A phenylalanine on a surface helix marks this site on the autoinducer 2-degrading protein LsrG from Pseudomonadota, the target of an 87-residue minibinder. Structures and outcomes here are computed rather than measured, so every verdict on binding is a prediction drawn from a modelled interface.

Target sequence: MYVVTVTFDVKGAFYDAFLRLVKKNASLSKEETGCRQFDVCTDNANNQVFLYEKYDSRQAFEHHLVTAHFFSFEQACIGKLDNKKVQCFEEIWPLQEE

Starting binder sequence: NNKSKAELRIEKIDAKLKTPKAVLILAKIIYDNFPRASRAAQYIGERIKRDPSPKSVKAVAELLVRLLKNFSEKDVKIAYDEFMKAQ

Co-folded model of the target and the binder:
């Protein structure tokens, strides 16, 4: 089990477009064999989005990173964010079942 | 069925991705030259540094080939030229 969290601080002019793009990326990511969960949490007042992503393994996350939908999402966001923070976790409590 | 120049270049790169060194060279080229792919290249390349086994080399080479398939013809040519120069 491998958890990835992402916090985006999005430039205000891009925020509505970002919501559409991140939701499209989330929907396609959920179709990946190794993606178990991909939640999009929004704080619209602060132009902030938080992602909670869960994968079967680190290797499943590596496969996610080379998908066409992730590449397209990353390309669309170039120059449009004030900040992006990614964290990865291998130890999850309570213990997750496979 | 006709392969593009990008597809032919990717095949030539893939043919040389047989060692930990070749894989790490390609990952570094992608990291240094293509900001939109640099994080993917970093994450994938780190696997080889931790485990240089033939199984890991094969798995990482396949992932790097898939990553390059997202690139434009121009960007594939840049990666190809840098990779072949480094061989």

That phenylalanine is target F71; the binder also has an F71 of its own. Each trial mutates the current lead, meaning the best binder so far, initially the starting sequence.

## Trial 1: positions 44 and 71

Binder I44, in helix 3, rests against target E62, while binder F71, in a loop, meets target F71. What do I44→T and F71→Y do together?

Result: Predicted binding is much weaker, and the variant has no reliable placement. Both mutations add hydroxyl groups that may be costly to bury, but their effects cannot be separated.

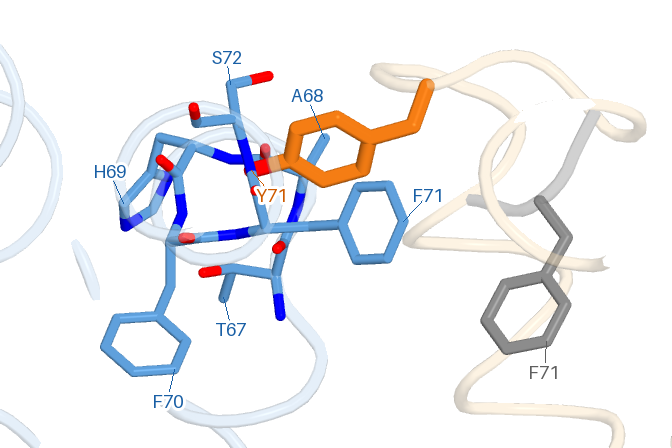
F71→Y overlaid on the earlier pose, with the old side chain gray, the new one orange and target residues, including F70 and F71, blue. Dashes in these pictures mark polar contacts in a single prediction; only those that persist from model to model count as bonds in the text.

## Trial 2: position 50

Binder R50, in helix 3, sits near another positive charge, target R58. How does the charge reversal R50→E fare?

Result: It is predicted to be neutral and is not kept. E50 forms a salt bridge with target R58, but binder Y43 loses its backbone hydrogen bond to that arginine, perhaps offsetting the gain.

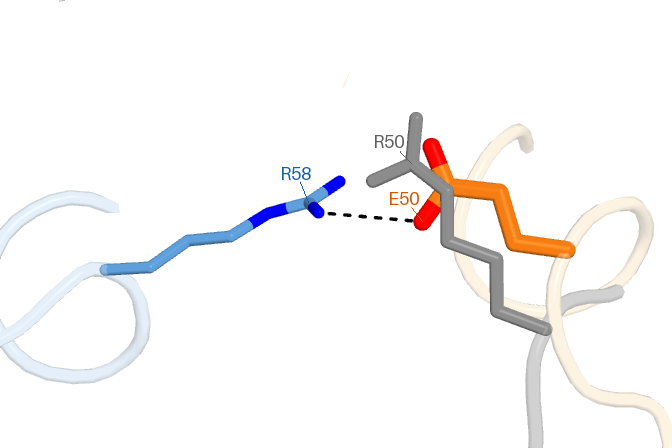
R50→E beside target R58.

## Trial 3: position 37

The binder's loop residue A37 only grazes target F71. What follows from A37→L?

Result: The modelled interface deteriorates, and the binder's placement becomes uncertain. Leucine may need more room than this loop offers.

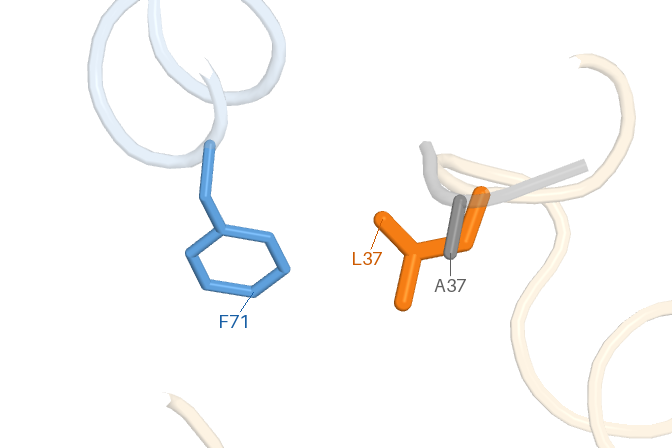
A37→L beside target F71.

## Trial 4: position 39

Binder R39, in helix 3, touches target V86 and lies near the like charge of target K84. What does R39→L do?

Result: Predicted binding is much stronger, and this variant becomes the current lead. L39 settles against target L65 and F70, while binder R36 gains contact with target E74. The mutation probably relieves repulsion while giving a hydrophobic patch a nonpolar partner.

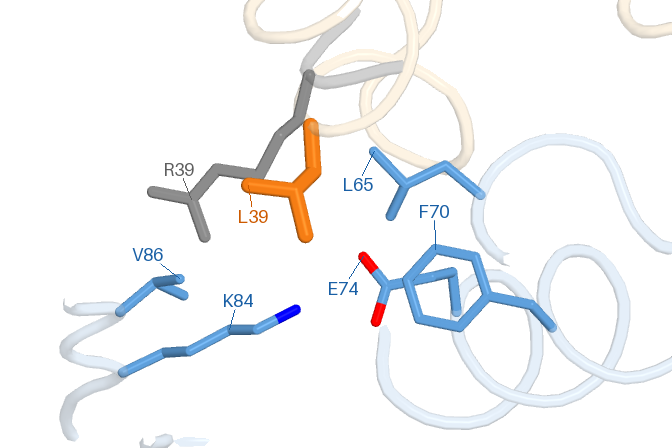
R39→L among target L65, F70, E74, K84 and V86.

## Trial 5: position 63

In helix 4, binder L63 lies against target E62 and H63. What happens with L63→G?

Result: The mutation is predicted to be strongly deleterious, leaving no dependable bound arrangement. Glycine removes the side chain and tends to loosen helices, so both packing and local structure may suffer.

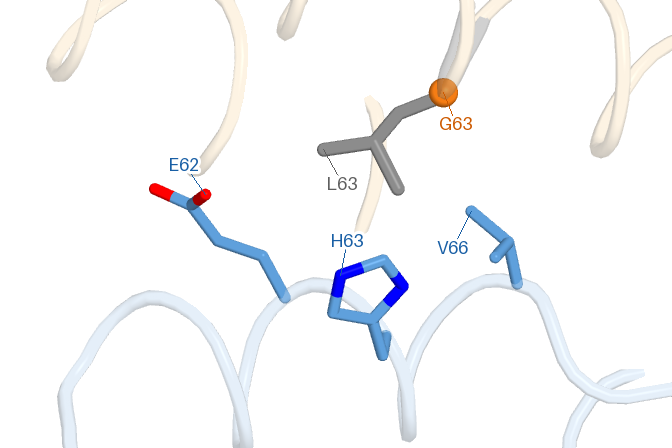
L63→G overlaid on the earlier pose, near target E62, H63 and V66.

## Trial 6: positions 44 and 67

Binder I44 contacts target E62, and binder L67, in helix 4, contacts target V66. How do I44→K and L67→M fare as a pair?

Result: The modelled interface deteriorates sharply, and the binder cannot be placed with confidence. Although lysine could pair with glutamate, its charge may be unwelcome in a packed position. Methionine could also fit poorly, so neither mutation can be singled out.

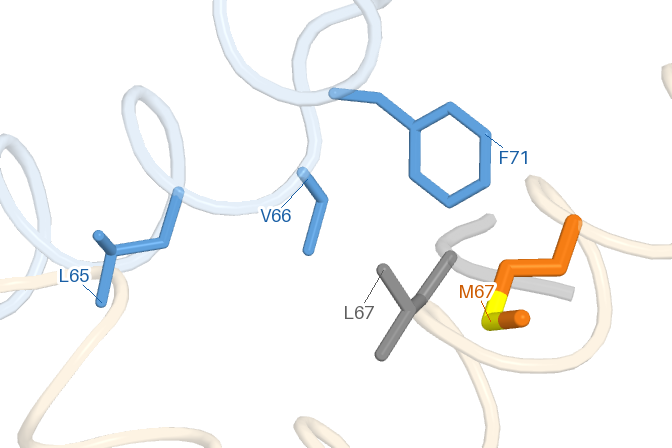
L67→M overlaid on the earlier pose, near target L65, V66 and F71.

## Trial 7: position 46

Binder E46, in helix 3, forms a salt bridge with target R58. What is the effect of E46→W?

Result: Predicted binding is far weaker. W46 finds no steady partner, binder I44 loses contact with target E62, and binder Y43 trades its hydrogen bond to target R58 for one to E62. Binder R47 replaces R50 near target R58. The salt bridge probably helps align helix 3 among these charges.

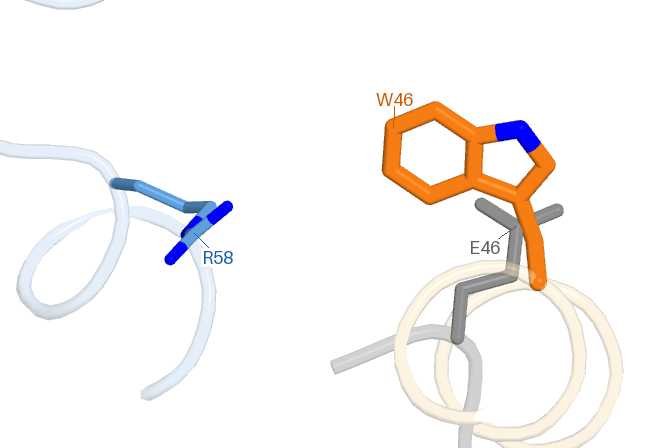
E46→W beside target R58.

## Trial 8: position 36

From a binder loop, R36 lies across target F71, E74, Q75 and I78, and hydrogen bonds to Q75. What does R36→Q change?

Result: The modelled interface improves greatly, and Q36 joins L39 in the current lead. Glutamine retains contact with target F71, E74 and Q75 but adds nothing new, so contacts alone do not explain the gain. A shorter, uncharged side chain may be less costly to hold here.

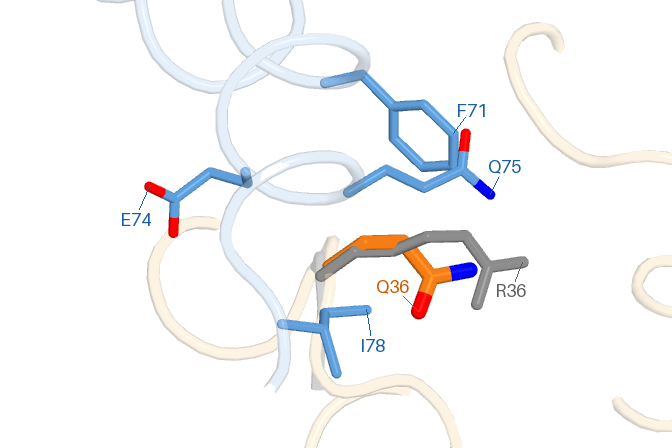
R36→Q against target F71, E74, Q75 and I78.

## Trial 9: positions 67 and 70

In helix 4, binder L67 touches target V66, while binder N70 hydrogen bonds to the V66 backbone and touches target F71. What comes of L67→V with N70→D?

Result: The pair is predicted to be strongly deleterious. V67 touches target V66 and F71, and D70 stays against F71 but loses the hydrogen bond. Binder Q36 and Y43 also lose contacts. Aspartate's inability to donate a bond to a backbone carbonyl is a plausible cause, though valine may contribute.

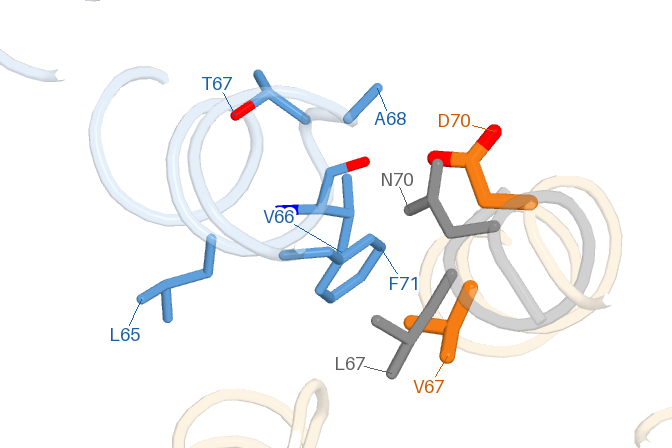
L67→V and N70→D near target L65, V66, T67, A68 and F71.

## Trial 10: position 66

Binder R66, in helix 4, hydrogen bonds to target H63 and leans on target V66. How does R66→A compare?

Result: Predicted binding is essentially unchanged, and the current lead stands. A66 still touches target V66, but the hydrogen bond disappears, as does a salt bridge between binder R50 and target E90. Both links apparently contribute little, perhaps because water can replace them.

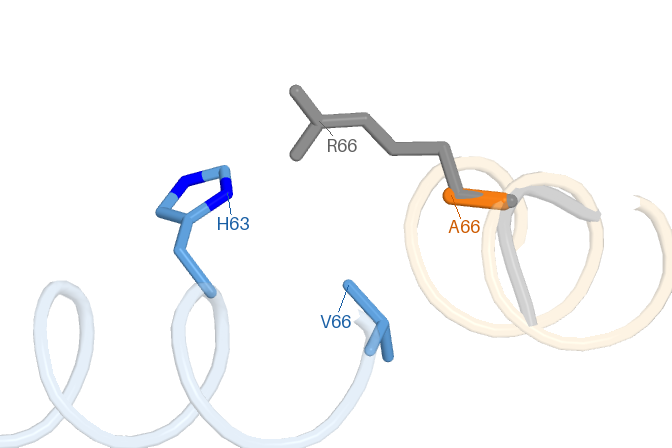
R66→A beside target H63 and V66.

## Trial 11: position 36

Binder Q36 rests on target F71, E74 and Q75. What happens when Q36→E introduces a negative charge?

Result: The mutation is predicted to be neutral, so Q36 stays. E36 keeps those contacts and reaches target I78, while binder R50 loses its bridge to target E90. Glutamate and glutamine have similar shapes, which suggests that fit matters more here than being uncharged.

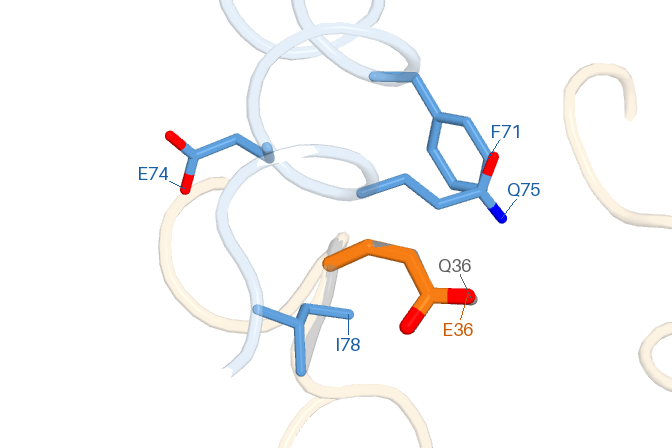
Q36→E against target F71, E74, Q75 and I78.

## Trial 12: position 36

Binder Q36 spans target F71, E74 and Q75. What does the shorter side chain of Q36→S do?

Result: Predicted binding becomes much weaker, with no trustworthy placement on the target. Serine is probably too short to cover the surface that glutamine and glutamate reach.

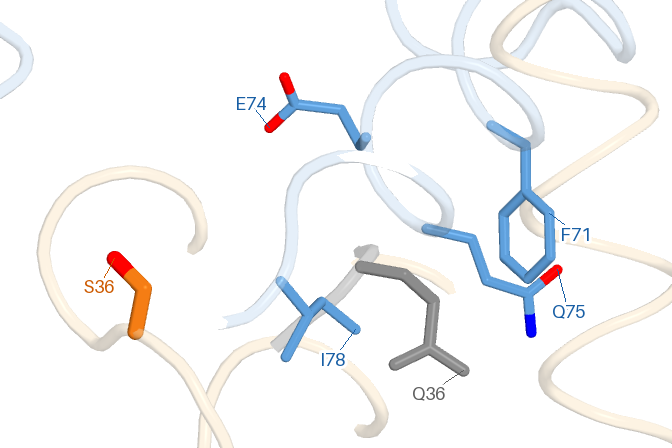
Q36→S overlaid on the earlier pose, near target F71, E74, Q75 and I78.

## Trial 13: positions 43 and 44

In helix 3, binder Y43 touches target F61, L65 and C88 and makes a backbone hydrogen bond to target R58. Its neighbour I44 meets target E62. How do Y43→V and I44→L fare together?

Result: The modelled interface improves, and both mutations enter the current lead. V43 touches only target L65, while L44 stays against target E62, where binder R47 adds packing. Several contacts disappear, including that of binder L39 with target F70. The helix may sit more comfortably, but the contacts offer no clear explanation, and neither mutation is tested alone.

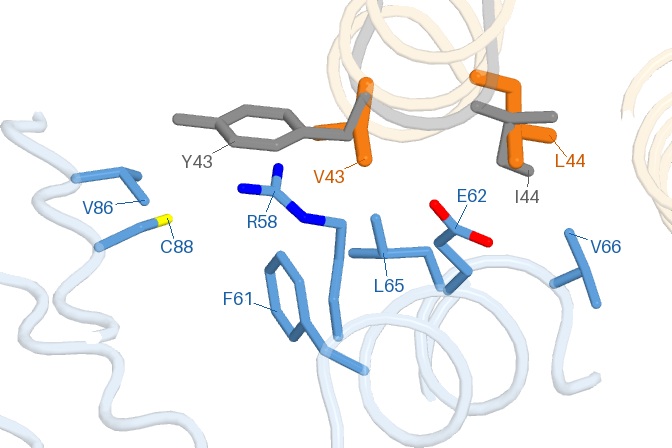
Y43→V and I44→L near target R58, F61, E62, L65 and C88.

## Trial 14: positions 66 and 71

Binder R66 hydrogen bonds to target H63 and touches target V66, and the F71 residues of the two chains meet. What follows from R66→K with F71→M?

Result: The modelled interface holds steady, and neither mutation is kept. K66 retains contact with target V66 without the hydrogen bond, and M71 rests on target F71. A flexible nonpolar side chain seems able to stand in for the binder's ring.

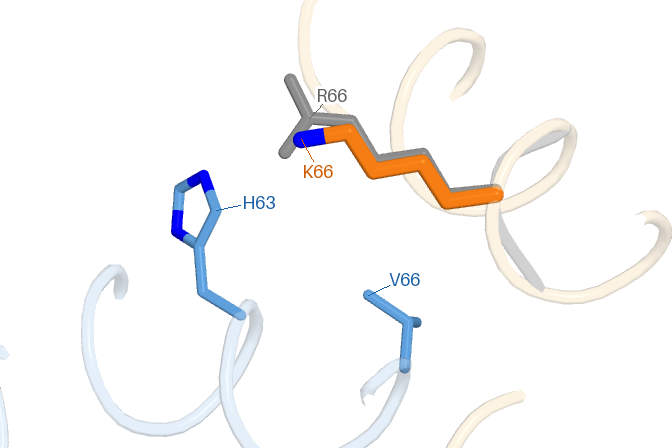
R66→K beside target H63 and V66.

## Trial 15: positions 36 and 39

Binder Q36 now covers target F71, E74, Q75 and I78, and binder L39 touches target L65. What do Q36→F and L39→V do?

Result: Predicted binding is weaker. F36 keeps the same partners, but V39 only brushes target L65, E74 and K84. Binder P35 loses target I78, while binder L67 gains target F71. Valine's shorter reach may be responsible, although the bulky ring could also disturb the loop.

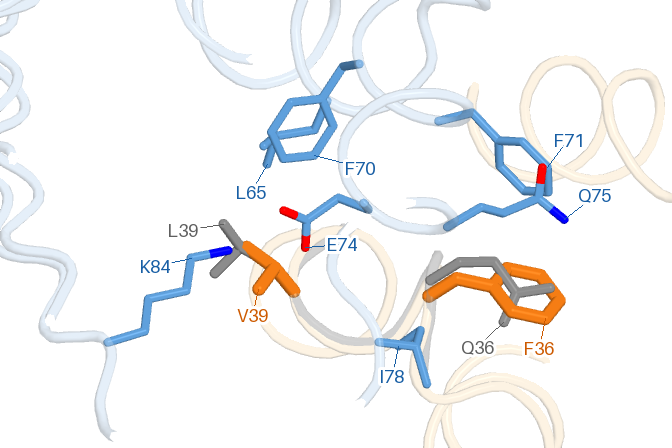
Q36→F and L39→V near target L65, F71, E74, Q75, I78 and K84.

## Trial 16: position 70

Binder N70 hydrogen bonds to the backbone of target V66 and touches target F71. How does N70→Y compare?

Result: It is predicted to be neutral, and N70 remains. Y70 hydrogen bonds to the backbones of target V66 and A68 and lies against both, as well as T67 and F71. Binder V43 and L67 also gain contacts. The cost of accommodating a larger side chain may cancel these additions.

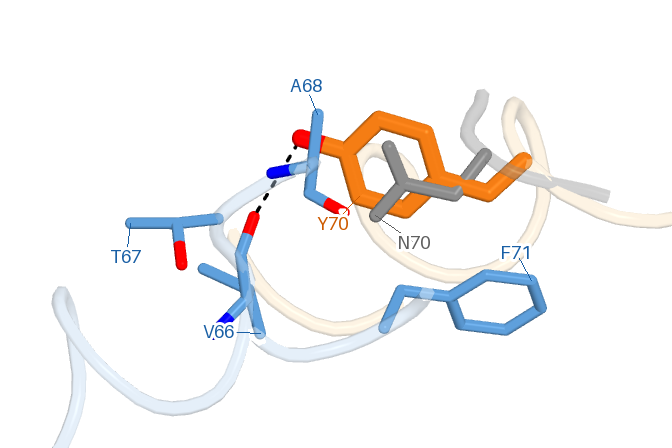
N70→Y among target V66, T67, A68 and F71.

## Trial 17: position 50

In the current lead, binder R50 lies against target R58 despite their like charges. What does R50→E do in this setting?

Result: Predicted binding is about the same, and the mutation is not carried forward. E50 forms a salt bridge with target R58, while binder V43 gains target F61 and binder L63 gains target E62. As in trial 2, the charge pair brings no clear benefit, possibly because water screens it.

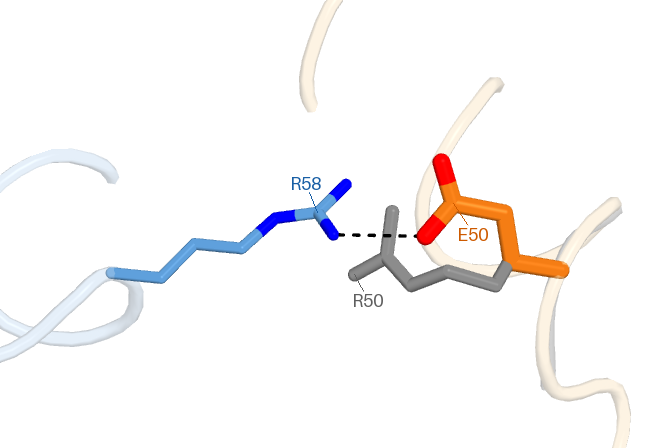
R50→E next to target R58.

## What the target wants

The best design overall comes from trial 13. It carries R36→Q, R39→L, Y43→V and I44→L, and its predicted binding is much stronger than that of the start, with a confidently modelled interface.

Final binder sequence: NNKSKAELRIEKIDAKLKTPKAVLILAKIIYDNFPQASLAAQVLGERIKRDPSPKSVKAVAELLVRLLKNFSEKDVKIAYDEFMKAQ

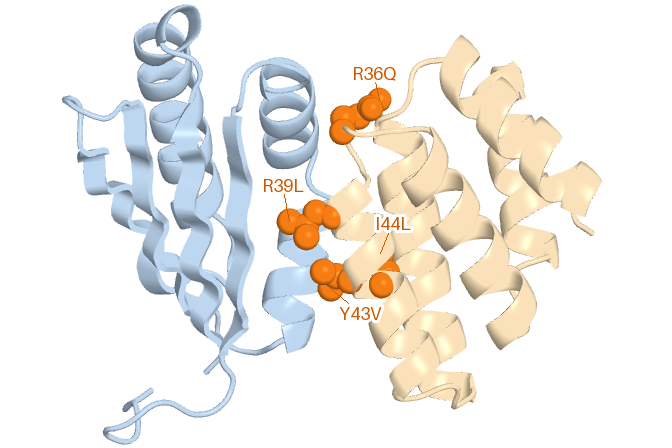
The whole final complex, with the target pale blue, the binder pale orange and side chains that differ from the start as orange spheres.

The predictions favor a nonpolar centre over target L65, V66 and F71. Binder L39, A40 and V43 gather around L65, binder L63 and L67 cover V66, and binder F71 meets its namesake. Leucine is favored over arginine at binder position 39, and V43 with L44 is favored as a pair. At position 36, glutamine or glutamate appears to have a suitable reach across target F71, E74 and Q75.

Around that centre, the models favor keeping binder E46, probably to complement target R58, and a hydrogen bond donor at position 70 for the backbone of target V66. Binder R47 forms a salt bridge with target E62, though it is never varied. Positions 50 and 66 tolerate the replacements tried, and extra contacts alone do not ensure stronger predicted binding.

The predictions argue against serine at 36, leucine at 37, tryptophan at 46 and glycine at 63. Polar side chains at 44, valine at 39, aspartate at 70 and replacements for L67 also deserve caution, although the evidence against them comes only from paired mutations.